Target, a DUF177 domain-containing protein from Flavobacteriales (possibly a single domain of it): MKTLKEYTIPFSSLKNGKNLFSFELNRSFFETFNWEEFIDCSFKVDLSLIKSETMLDMNFTILGEVISLCDRCMDNLKLKLNNEYRQLIKFVENEQDVFKDELEFLSINSYEINIAPYLFEYCLLSMPKKKIHQKIQDCNQENIQILEQYLLTKEKVNEKTKENDEIDSRWDKLKELKNKK

Starting binder, an antibody Fv: VH: EVQLQESGPSLVKPSQTLSLTCSVTGDSVTSDAWSWIRKFPGNKLEYMGYINNGGDTDYHPSLKSRISITRDTSKNQYYLQLNSVTTEDTATYYCASWFLYVWGAGTTVTVSS VL: DIVLTQSPATLSVTPGDSVSLSCRASQSVSMMLHWYQQKSHESPRLLIKYASNLLSGIPSRFSGSGSGTDFTLSINSVETEDFGMYFCQQSLRLIRTFGGGTKLEIK

The two are predicted to dock like this:
Amino acid sequence: MKTLKEYTIPFSSLKNGKNLFSFELNRSFFETFNWEEFIDCSFKVDLSLIKSETMLDMNFTILGEVISLCDRCMDNLKLKLNNEYRQLIKFVENEQDVFKDELEFLSINSYEINIAPYLFEYCLLSMPKKKIHQKIQDCNQENIQILEQYLLTKEKVNEKTKENDEIDSRWDKLKELKNKK
Amino acid sequence: EVQLQESGPSLVKPSQTLSLTCSVTGDSVTSDAWSWIRKFPGNKLEYMGYINNGGDTDYHPSLKSRISITRDTSKNQYYLQLNSVTTEDTATYYCASWFLYVWGAGTTVTVSS
Amino acid sequence: DIVLTQSPATLSVTPGDSVSLSCRASQSVSMMLHWYQQKSHESPRLLIKYASNLLSGIPSRFSGSGSGTDFTLSINSVETEDFGMYFCQQSLRLIRTFGGGTKLEIK
């Protein structure tokens, strides 16, 4: 199990103002979280951490390339990802000060923060919900033809609209149809 | 400081659409991902879904056929729409920030004839 | 779905008792497990992030432990304001799930 110490920032030793960090994340990072759904991935995350006496203001810039399965044709799909996320963390001195905002807080006596969970979740958030080749011509045409033939014989033509909750079951049916040949 | 406030009807009839608004202050609705969560009578919590900073959404599988989360960046608001409600949708509805650090006060919606 | 099973469902104690609340995940969630308190008529309040990180402003009598599938919230010397519901929540998946809750009530 890979330790998360590599992603711990000792912010107490940082100067006030802007501090810059960079992280490169591959499959092994996500496997530490038991996330194995990327066929392959490469993320570069730039963190701008603005430290003040009262807070950390963290801006994450995520650039990634992911190999995943196309939801339309079940063939490999390369995705390029570019997103930004912001997280504020306020320092507090005692239990009575944590109240209305419910922002993430660190004790003023804290000296470090583990950002691996932020890196993990923001990379996943940067993925599009609909993972398909931009043009249908880029899809595996054999798989599409088999699926289209199944839909025409089993469902009404005017009900061919794709629904996200049926995608995995349609691929199971595609495997069945291919096996009959 | 980020603040979230739910608004909408407290009573909805079965088969109608429940529509709720979350007003976001202290942050831009486009700078984070935002969640809807509900608590049923009997103290069960259900995460309903989110809208991310780019406007993409995802939903709990049991709700996908009748839920929609949208936003209006000019009003700094995001919305929950739940179609074809039944009495089982009676709950307190919360909006919340992505990491669930910030929650709205909640709004109780009763679905009753 | 990652199912979180909390036990016990109800825990009746006297102020001053020390207690442990359990959360078991149906599959490993690594450290991506969080604990909330909810009192009557209030929004959930985050207590512990990432299994063991006590949020500042939360009393030090609260602590969390565990990783993978088995997690524990401990309250050392329960106080009267601690009575209420406690939920665990996983964030390994973007669609979160919550445990069924443990009610901490006065004996």

The site centred on a helical stretch of the target, where Glu121 lay among Pro117, Tyr118, Phe120, Tyr122, Leu124 and Leu125. Around it were a patch formed by Phe33, Asn34 and Trp35, a strand from Asn83 to Gln87, and a largely acidic segment from Asp101 to Phe105. Binder residues carry the prefix H: (heavy chain) or L: (light chain) and are numbered sequentially along each chain; target residues have no prefix. All structures were predicted, and the binding outcomes were computed from them rather than measured.

## Mutant 1: H:W98N

In CDR-H3, H:Trp98 hydrogen-bonded to Glu121 and lay against Leu125. Replacing it with asparagine was predicted to diminish binding. H:Asn98 only grazed Tyr122 and Leu125, which suggested that it was too short to supply the indole's combination of hydrogen bonding and nonpolar contact.

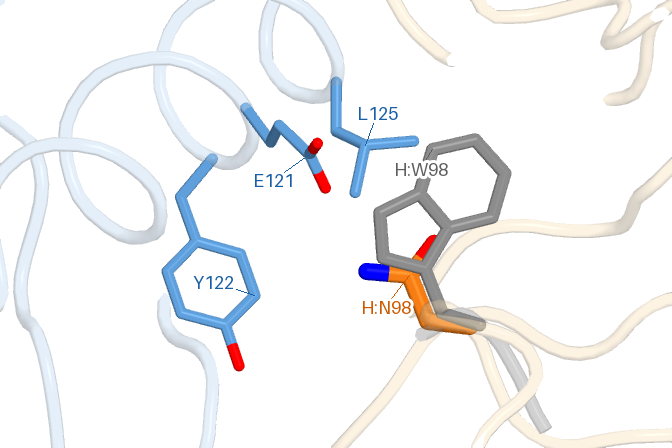
H:W98N, with the old side chain in gray, the new one in orange and target residues Glu121, Tyr122 and Leu125 in blue. Throughout, dashed lines are the polar contacts of just the one model drawn; the description keeps to bonds found in a majority of the models.

## Mutant 2: H:A33D, H:F99L, H:Y101W

H:Ala33 of CDR-H1 touched Leu125. In CDR-H3, H:Phe99 rested on Tyr118, Glu121 and Tyr122, while H:Tyr101 contacted Leu103 and hydrogen-bonded to Glu104 and Tyr118. Predicted affinity decreased sharply with the three edits. No reliable pose emerged, although a carboxylate beside nonpolar Leu125 was one plausible liability.

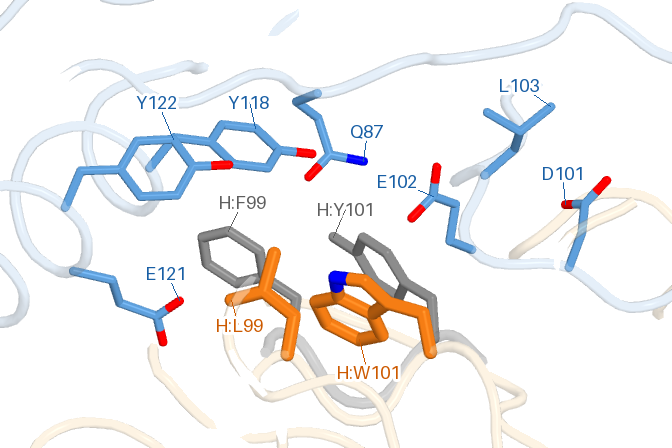
H:F99L and H:Y101W near target residues Leu103, Tyr118, Glu121 and Tyr122.

## Mutant 3: L:Y50L, L:S56R

Both edits fell in CDR-L2, where L:Tyr50 met Pro117 and L:Ser56 lay along Phe105, Leu106 and Ser107. The mutant was predicted to bind far more weakly. Its placement was uncertain, so neither the lost ring nor the bulky arginine could be singled out.

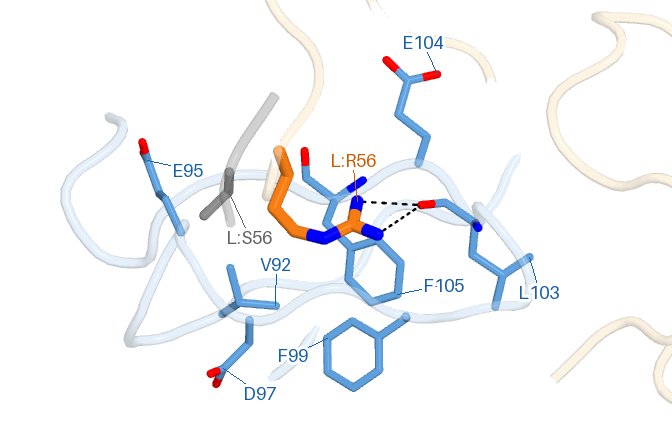
L:S56R with target residues including Val92, Glu95 and Phe105.

## Mutant 4: H:D32R

H:Asp32 in CDR-H1 had no consistent contact with the target. Reversing its charge was predicted to boost binding, and this mutant replaced the starting design as the incumbent, the base for further edits. H:Arg32 formed a salt bridge with Glu102, while H:Val102 gained contact with Lys100 and L:Lys49 with Glu104. A positive charge probably suited this acidic neighbourhood better than a negative one.

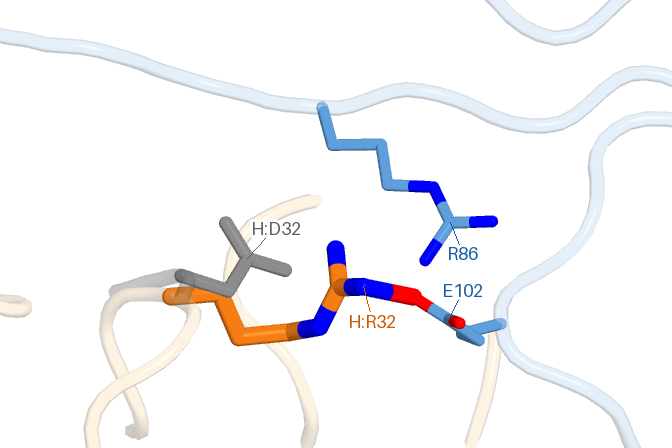
H:D32R with target residues Arg86 and Glu102.

## Mutant 5: L:S91R

L:Ser91 of CDR-L3 hydrogen-bonded to Glu121. Arginine left predicted affinity about the same and was not kept. It made a salt bridge with Glu121, but heavy-chain contacts with Lys100 and Asp101 disappeared, possibly offsetting any gain.

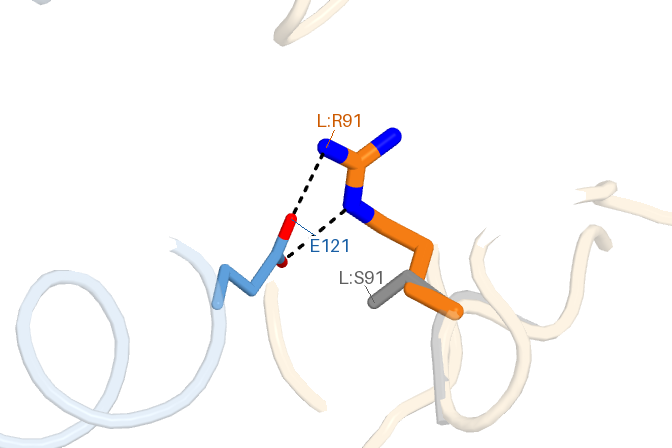
L:S91R beside target residue Glu121.

## Mutant 6: H:R32H, H:W98Y

In the incumbent, H:Arg32 paired with Glu102, and H:Trp98 engaged Glu121 and Leu125. Together the edits were predicted to diminish binding. H:His32 bonded to the Arg86 backbone and touched Leu103, while H:Tyr98 retained only Leu125. Losing the Glu121 hydrogen bond, as in mutant 1, was a likely cost, though the histidine may also have contributed.

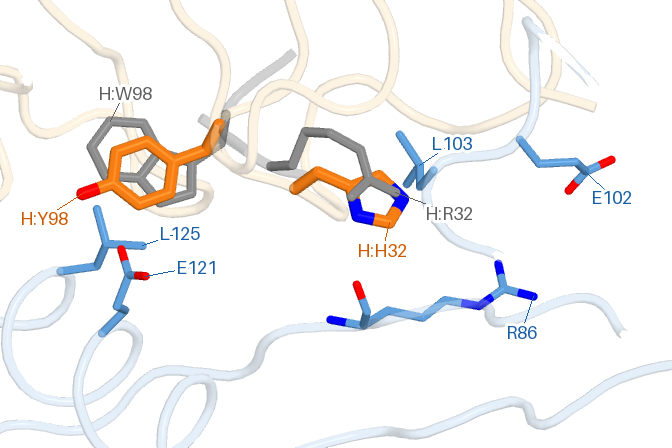
H:R32H and H:W98Y with target residues Arg86, Glu102, Leu103, Glu121 and Leu125.

## Mutant 7: L:Y50F

This edit removed only the hydroxyl of L:Tyr50, whose side chain sat against Pro117. Predicted affinity decreased. L:Phe50 still met Pro117, but some heavy-chain contacts with Lys100, Asp101 and Glu102 were lost. A polar group may have been useful here, although the local contacts did not show why.

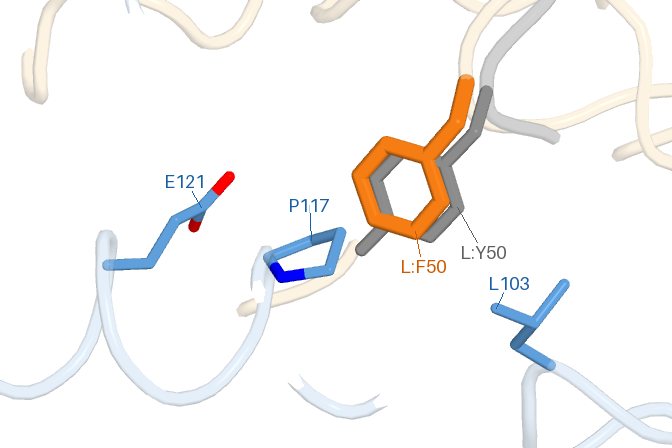
L:Y50F among target residues Leu103, Pro117 and Glu121.

## Mutant 8: L:S28I, L:Y50M, L:S91G

L:Ser28 of CDR-L1 brushed Asn34, L:Tyr50 contacted Pro117, and L:Ser91 bonded to Glu121. The triple mutant was predicted to bind much more weakly than the incumbent. L:Ile28 engaged Asn34 and L:Met50 kept Pro117, but L:Gly91 lost the hydrogen bond. Removing the hydroxyls of L:Tyr50 and L:Ser91 may have outweighed the added contact.

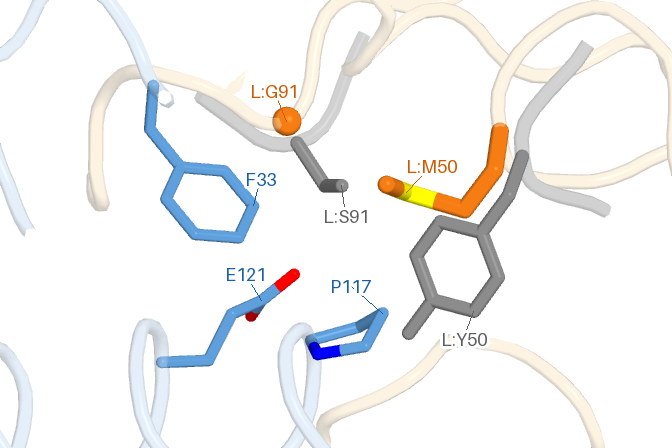
L:Y50M and L:S91G with target residues Phe33, Pro117 and Glu121.

## Mutant 9: H:F99M

H:Phe99 covered Tyr118, Glu121 and Tyr122 on the central helix. With methionine, predicted affinity was essentially unchanged, and the incumbent stayed. H:Met99 reached the same residues, so a flexible nonpolar chain could apparently stand in for the ring. The salt bridge between H:Arg32 and Glu102 vanished without evident net cost.

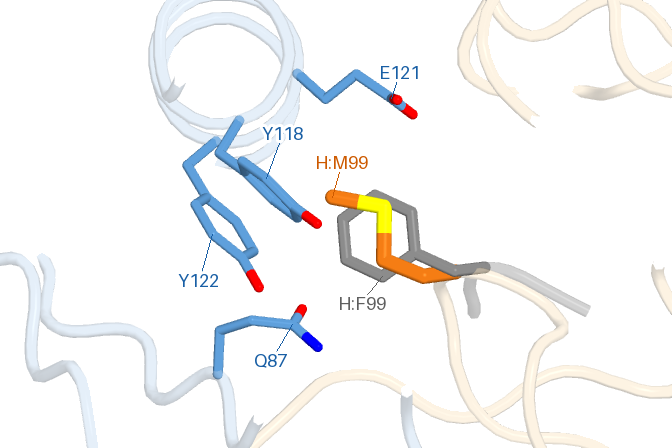
H:F99M against target residues Gln87, Tyr118, Glu121 and Tyr122.

## Mutant 10: H:N52F, L:R93M

H:Asn52 of CDR-H2 lay against Leu125, while L:Arg93 of CDR-L3 rested on Trp35 and paired with Glu37. These edits were predicted to diminish binding greatly, and the complex could not be modelled with confidence. Crowding near Leu125 and loss of the charge pair were both possible causes.

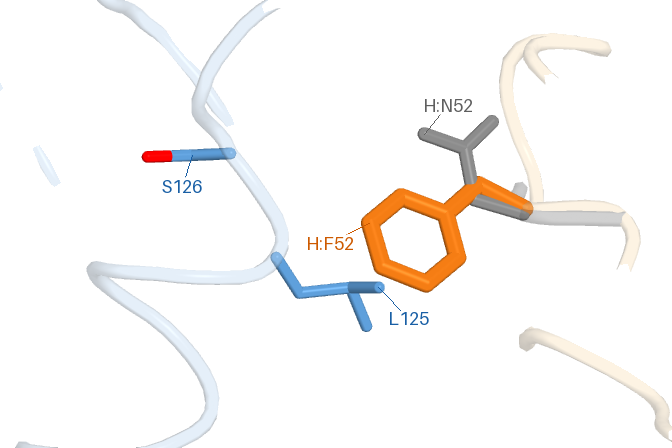
H:N52F, laid onto the incumbent's pose, with target residues Leu125 and Ser126.

## Mutant 11: L:S56D, L:L94Y

L:Ser56 lightly touched a surface that included Glu95 and Phe105, and L:Leu94 of CDR-L3 contacted Leu124. A large decrease in predicted affinity followed the edits. Aspartate might have been repelled by Glu95, or tyrosine might have fitted poorly at Leu124, but there was no dependable pose to support either idea.

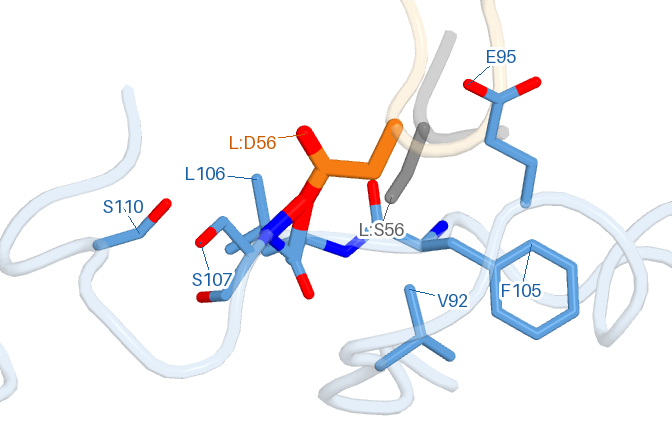
L:S56D near target residues Val92, Glu95, Phe105, Leu106 and Ser107.

## Mutant 12: H:Y101R, L:M31F

In the incumbent, H:Tyr101 hydrogen-bonded to Glu104, and L:Met31 of CDR-L1 touched Phe33. The mutant was predicted to bind far more tightly and became the new incumbent. H:Arg101 lay along Leu103 and Phe105 and bonded to the backbone of the target's Phe99. L:Phe31 reached Met1 and Leu4 as well as Phe33, while H:Arg32 gave up Glu102. A long cation in the acidic segment and a ring in the nonpolar patch both seemed well matched, but their contributions could not be separated.

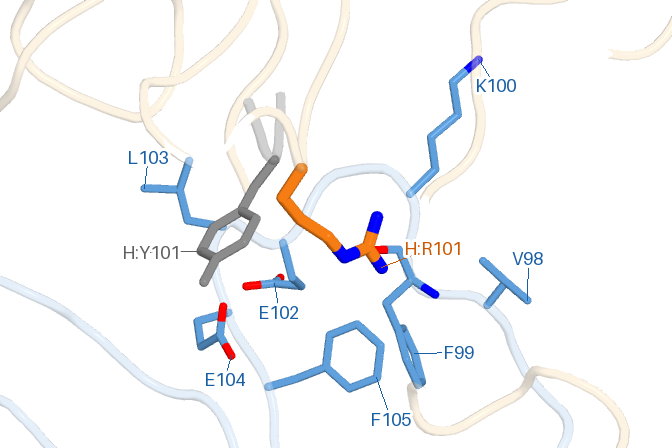
H:Y101R with target residues including Phe99, Leu103, Glu104 and Phe105.

## Mutant 13: H:Y50N, H:F99A, L:S91P

All three positions faced the central helix: H:Tyr50 of CDR-H2 met Leu125, H:Phe99 covered Tyr118, Glu121 and Tyr122, and L:Ser91 skimmed Phe120 and Glu121. Predicted affinity decreased steeply, and no trustworthy pose was found. Shrinking two aromatic residues probably removed central packing, and proline may have distorted CDR-L3.

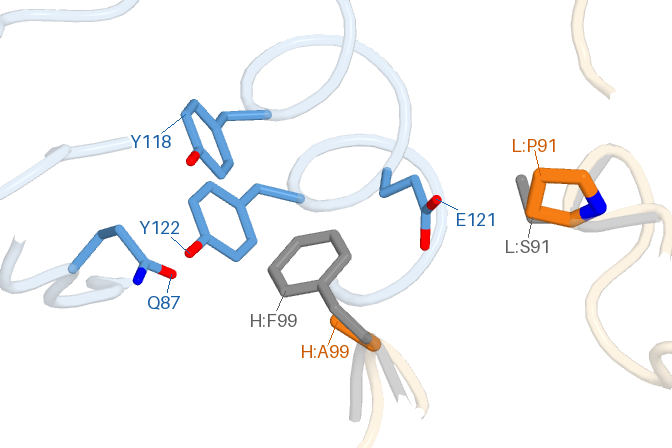
H:F99A and L:S91P, laid onto the incumbent's pose, with target residues Gln87, Tyr118, Glu121 and Tyr122.

## Mutant 14: H:G54N, L:L92T, L:L94S

H:Gly54 of CDR-H2 had no stable partner. In CDR-L3, L:Leu92 lay on Phe33 and Phe120, and L:Leu94 on Leu124 and Leu125. The edits were predicted to boost binding, and all three entered the incumbent. The new contacts were modest: H:Asn54 grazed Asn83, L:Thr92 sat loosely among Phe33, Trp35, Phe120 and Leu124, and L:Ser94 kept Leu124. The benefit may have been indirect, since H:Tyr50 gained a hydrogen bond to Lys129, and H:Asn52 gained bonds to Tyr85 and the Leu125 backbone.

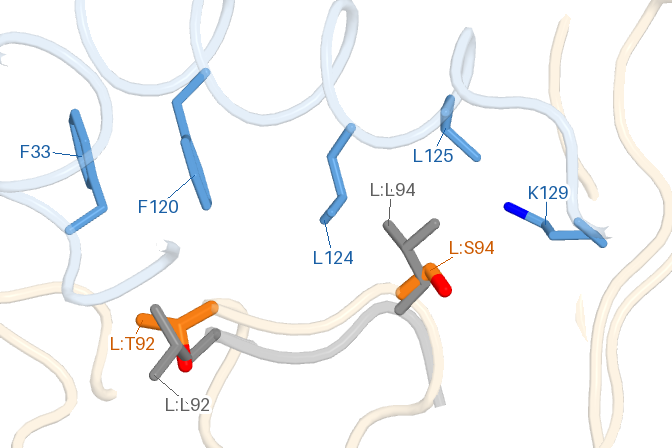
L:L92T and L:L94S with target residues Phe33, Phe120, Leu124, Leu125 and Lys129.

## Mutant 15: L:S30R, L:T92K

L:Ser30 of CDR-L1 bonded to the Thr32 backbone, and L:Thr92 made light contacts around Phe33 and Phe120. With two cations in their place, the mutant was predicted to bind more weakly. L:Arg30 kept the backbone bond and touched Phe33 and Asn34, while L:Lys92 bonded to the Asn34 backbone. The long side chains may simply have displaced existing interactions, as L:Gln27 and L:Ser28 lost contacts with Asn34 and H:Tyr50 lost its bond to Lys129.

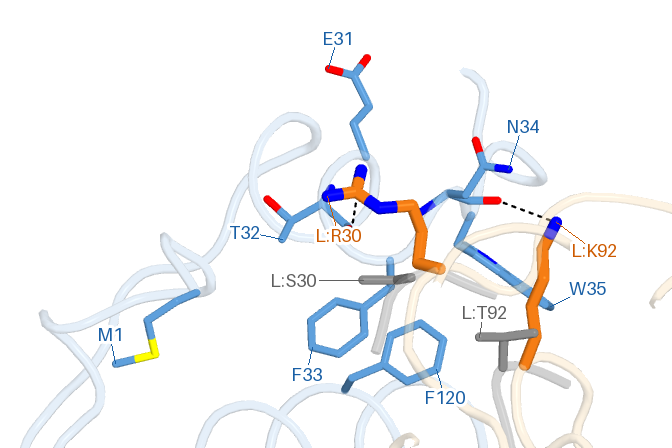
L:S30R and L:T92K near target residues Thr32, Phe33, Asn34 and Trp35.

## Mutant 16: L:S30V

Here L:Ser30, the partner of the Thr32 backbone, was changed alone. Valine had no appreciable effect on predicted binding and was not retained. It exchanged the hydrogen bond for nonpolar contact with Phe33, and neighbouring contacts with Asn34 lapsed, in what appeared to be an even trade.

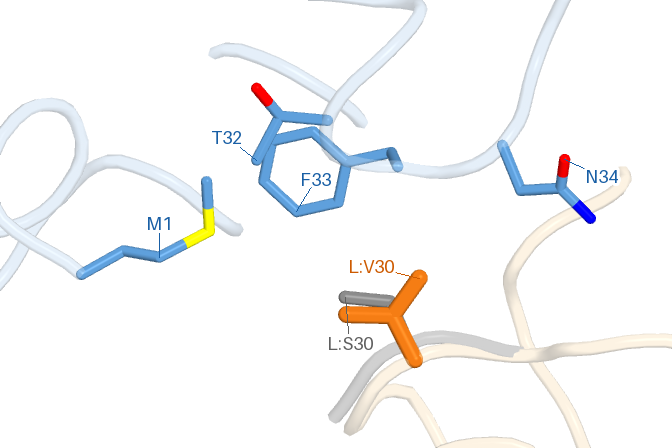
L:S30V with target residues Met1, Thr32, Phe33 and Asn34.

## Mutant 17: L:S28N, L:K49H, L:Y50D

L:Ser28 bonded through its backbone to Asn34, the framework residue L:Lys49 paired with Glu104, and L:Tyr50 rested on Pro117. Predicted affinity held roughly level, so the incumbent remained. L:Asn28 preserved the backbone bond, L:His49 lost steady contact, and L:Asp50 scarcely reached Pro117. A salt bridge gained between H:Asp58 and Lys129 may have compensated.

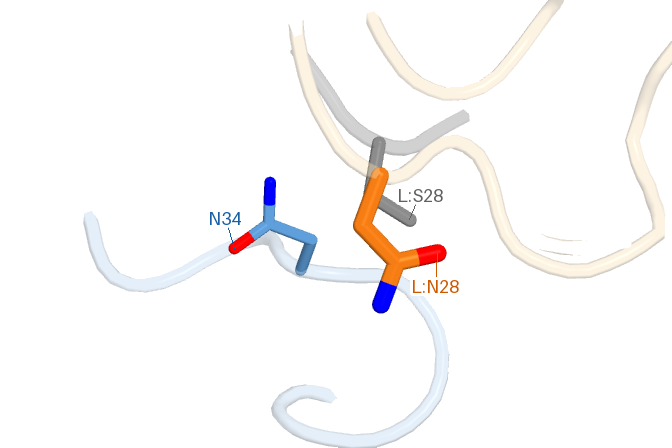
L:S28N beside target residue Asn34.

## The resulting design

Mutant 14 was the best design overall, carrying H:D32R, H:G54N, H:Y101R, L:M31F, L:L92T and L:L94S. Its interface was modelled with confidence, and it was predicted to bind far more tightly than the starting Fv.

Final binder: VH: EVQLQESGPSLVKPSQTLSLTCSVTGDSVTSRAWSWIRKFPGNKLEYMGYINNNGDTDYHPSLKSRISITRDTSKNQYYLQLNSVTTEDTATYYCASWFLRVWGAGTTVTVSS VL: DIVLTQSPATLSVTPGDSVSLSCRASQSVSFMLHWYQQKSHESPRLLIKYASNLLSGIPSRFSGSGSGTDFTLSINSVETEDFGMYFCQQSTRSIRTFGGGTKLEIK

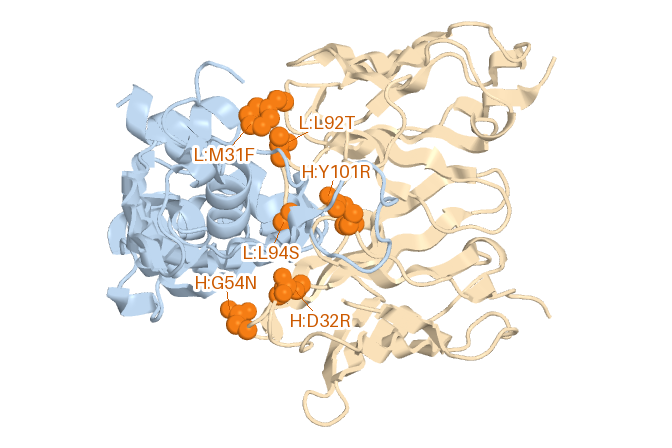
The whole final complex, with the target in pale blue, the binder in pale orange and the side chains that differ from the start as orange spheres.

At the central helix, the predictions favored polar partners for Glu121 surrounded by nonpolar packing. H:Trp98, L:Ser91 and L:Arg96 supplied the partners, while H:Ala33, H:Tyr50, L:Met32 and a large hydrophobic residue at H:99, either phenylalanine or methionine, supplied the packing.

On the flanks, they favored arginine over aspartate at H:32, and arginine at H:101 together with phenylalanine at L:31. In the final model, H:Arg32 bonded to the Arg86 backbone, H:Arg101 paired with Glu104, and L:Phe31 covered Leu4, Phe33 and Pro117. Small polar residues at H:54, L:92 and L:94 were favored as a set, with H:Asn52 and H:Asn53 hydrogen-bonding along the target's strand.

The predictions argued against shortening H:Trp98 to asparagine or making L:Tyr50 purely nonpolar. Charged residues at L:56, paired cations at L:30 and L:92, and shrinking the central aromatics also appeared unfavorable, though each was seen only in combined edits. An added salt bridge or extra contact did not by itself raise predicted affinity, and often came at the expense of interactions elsewhere.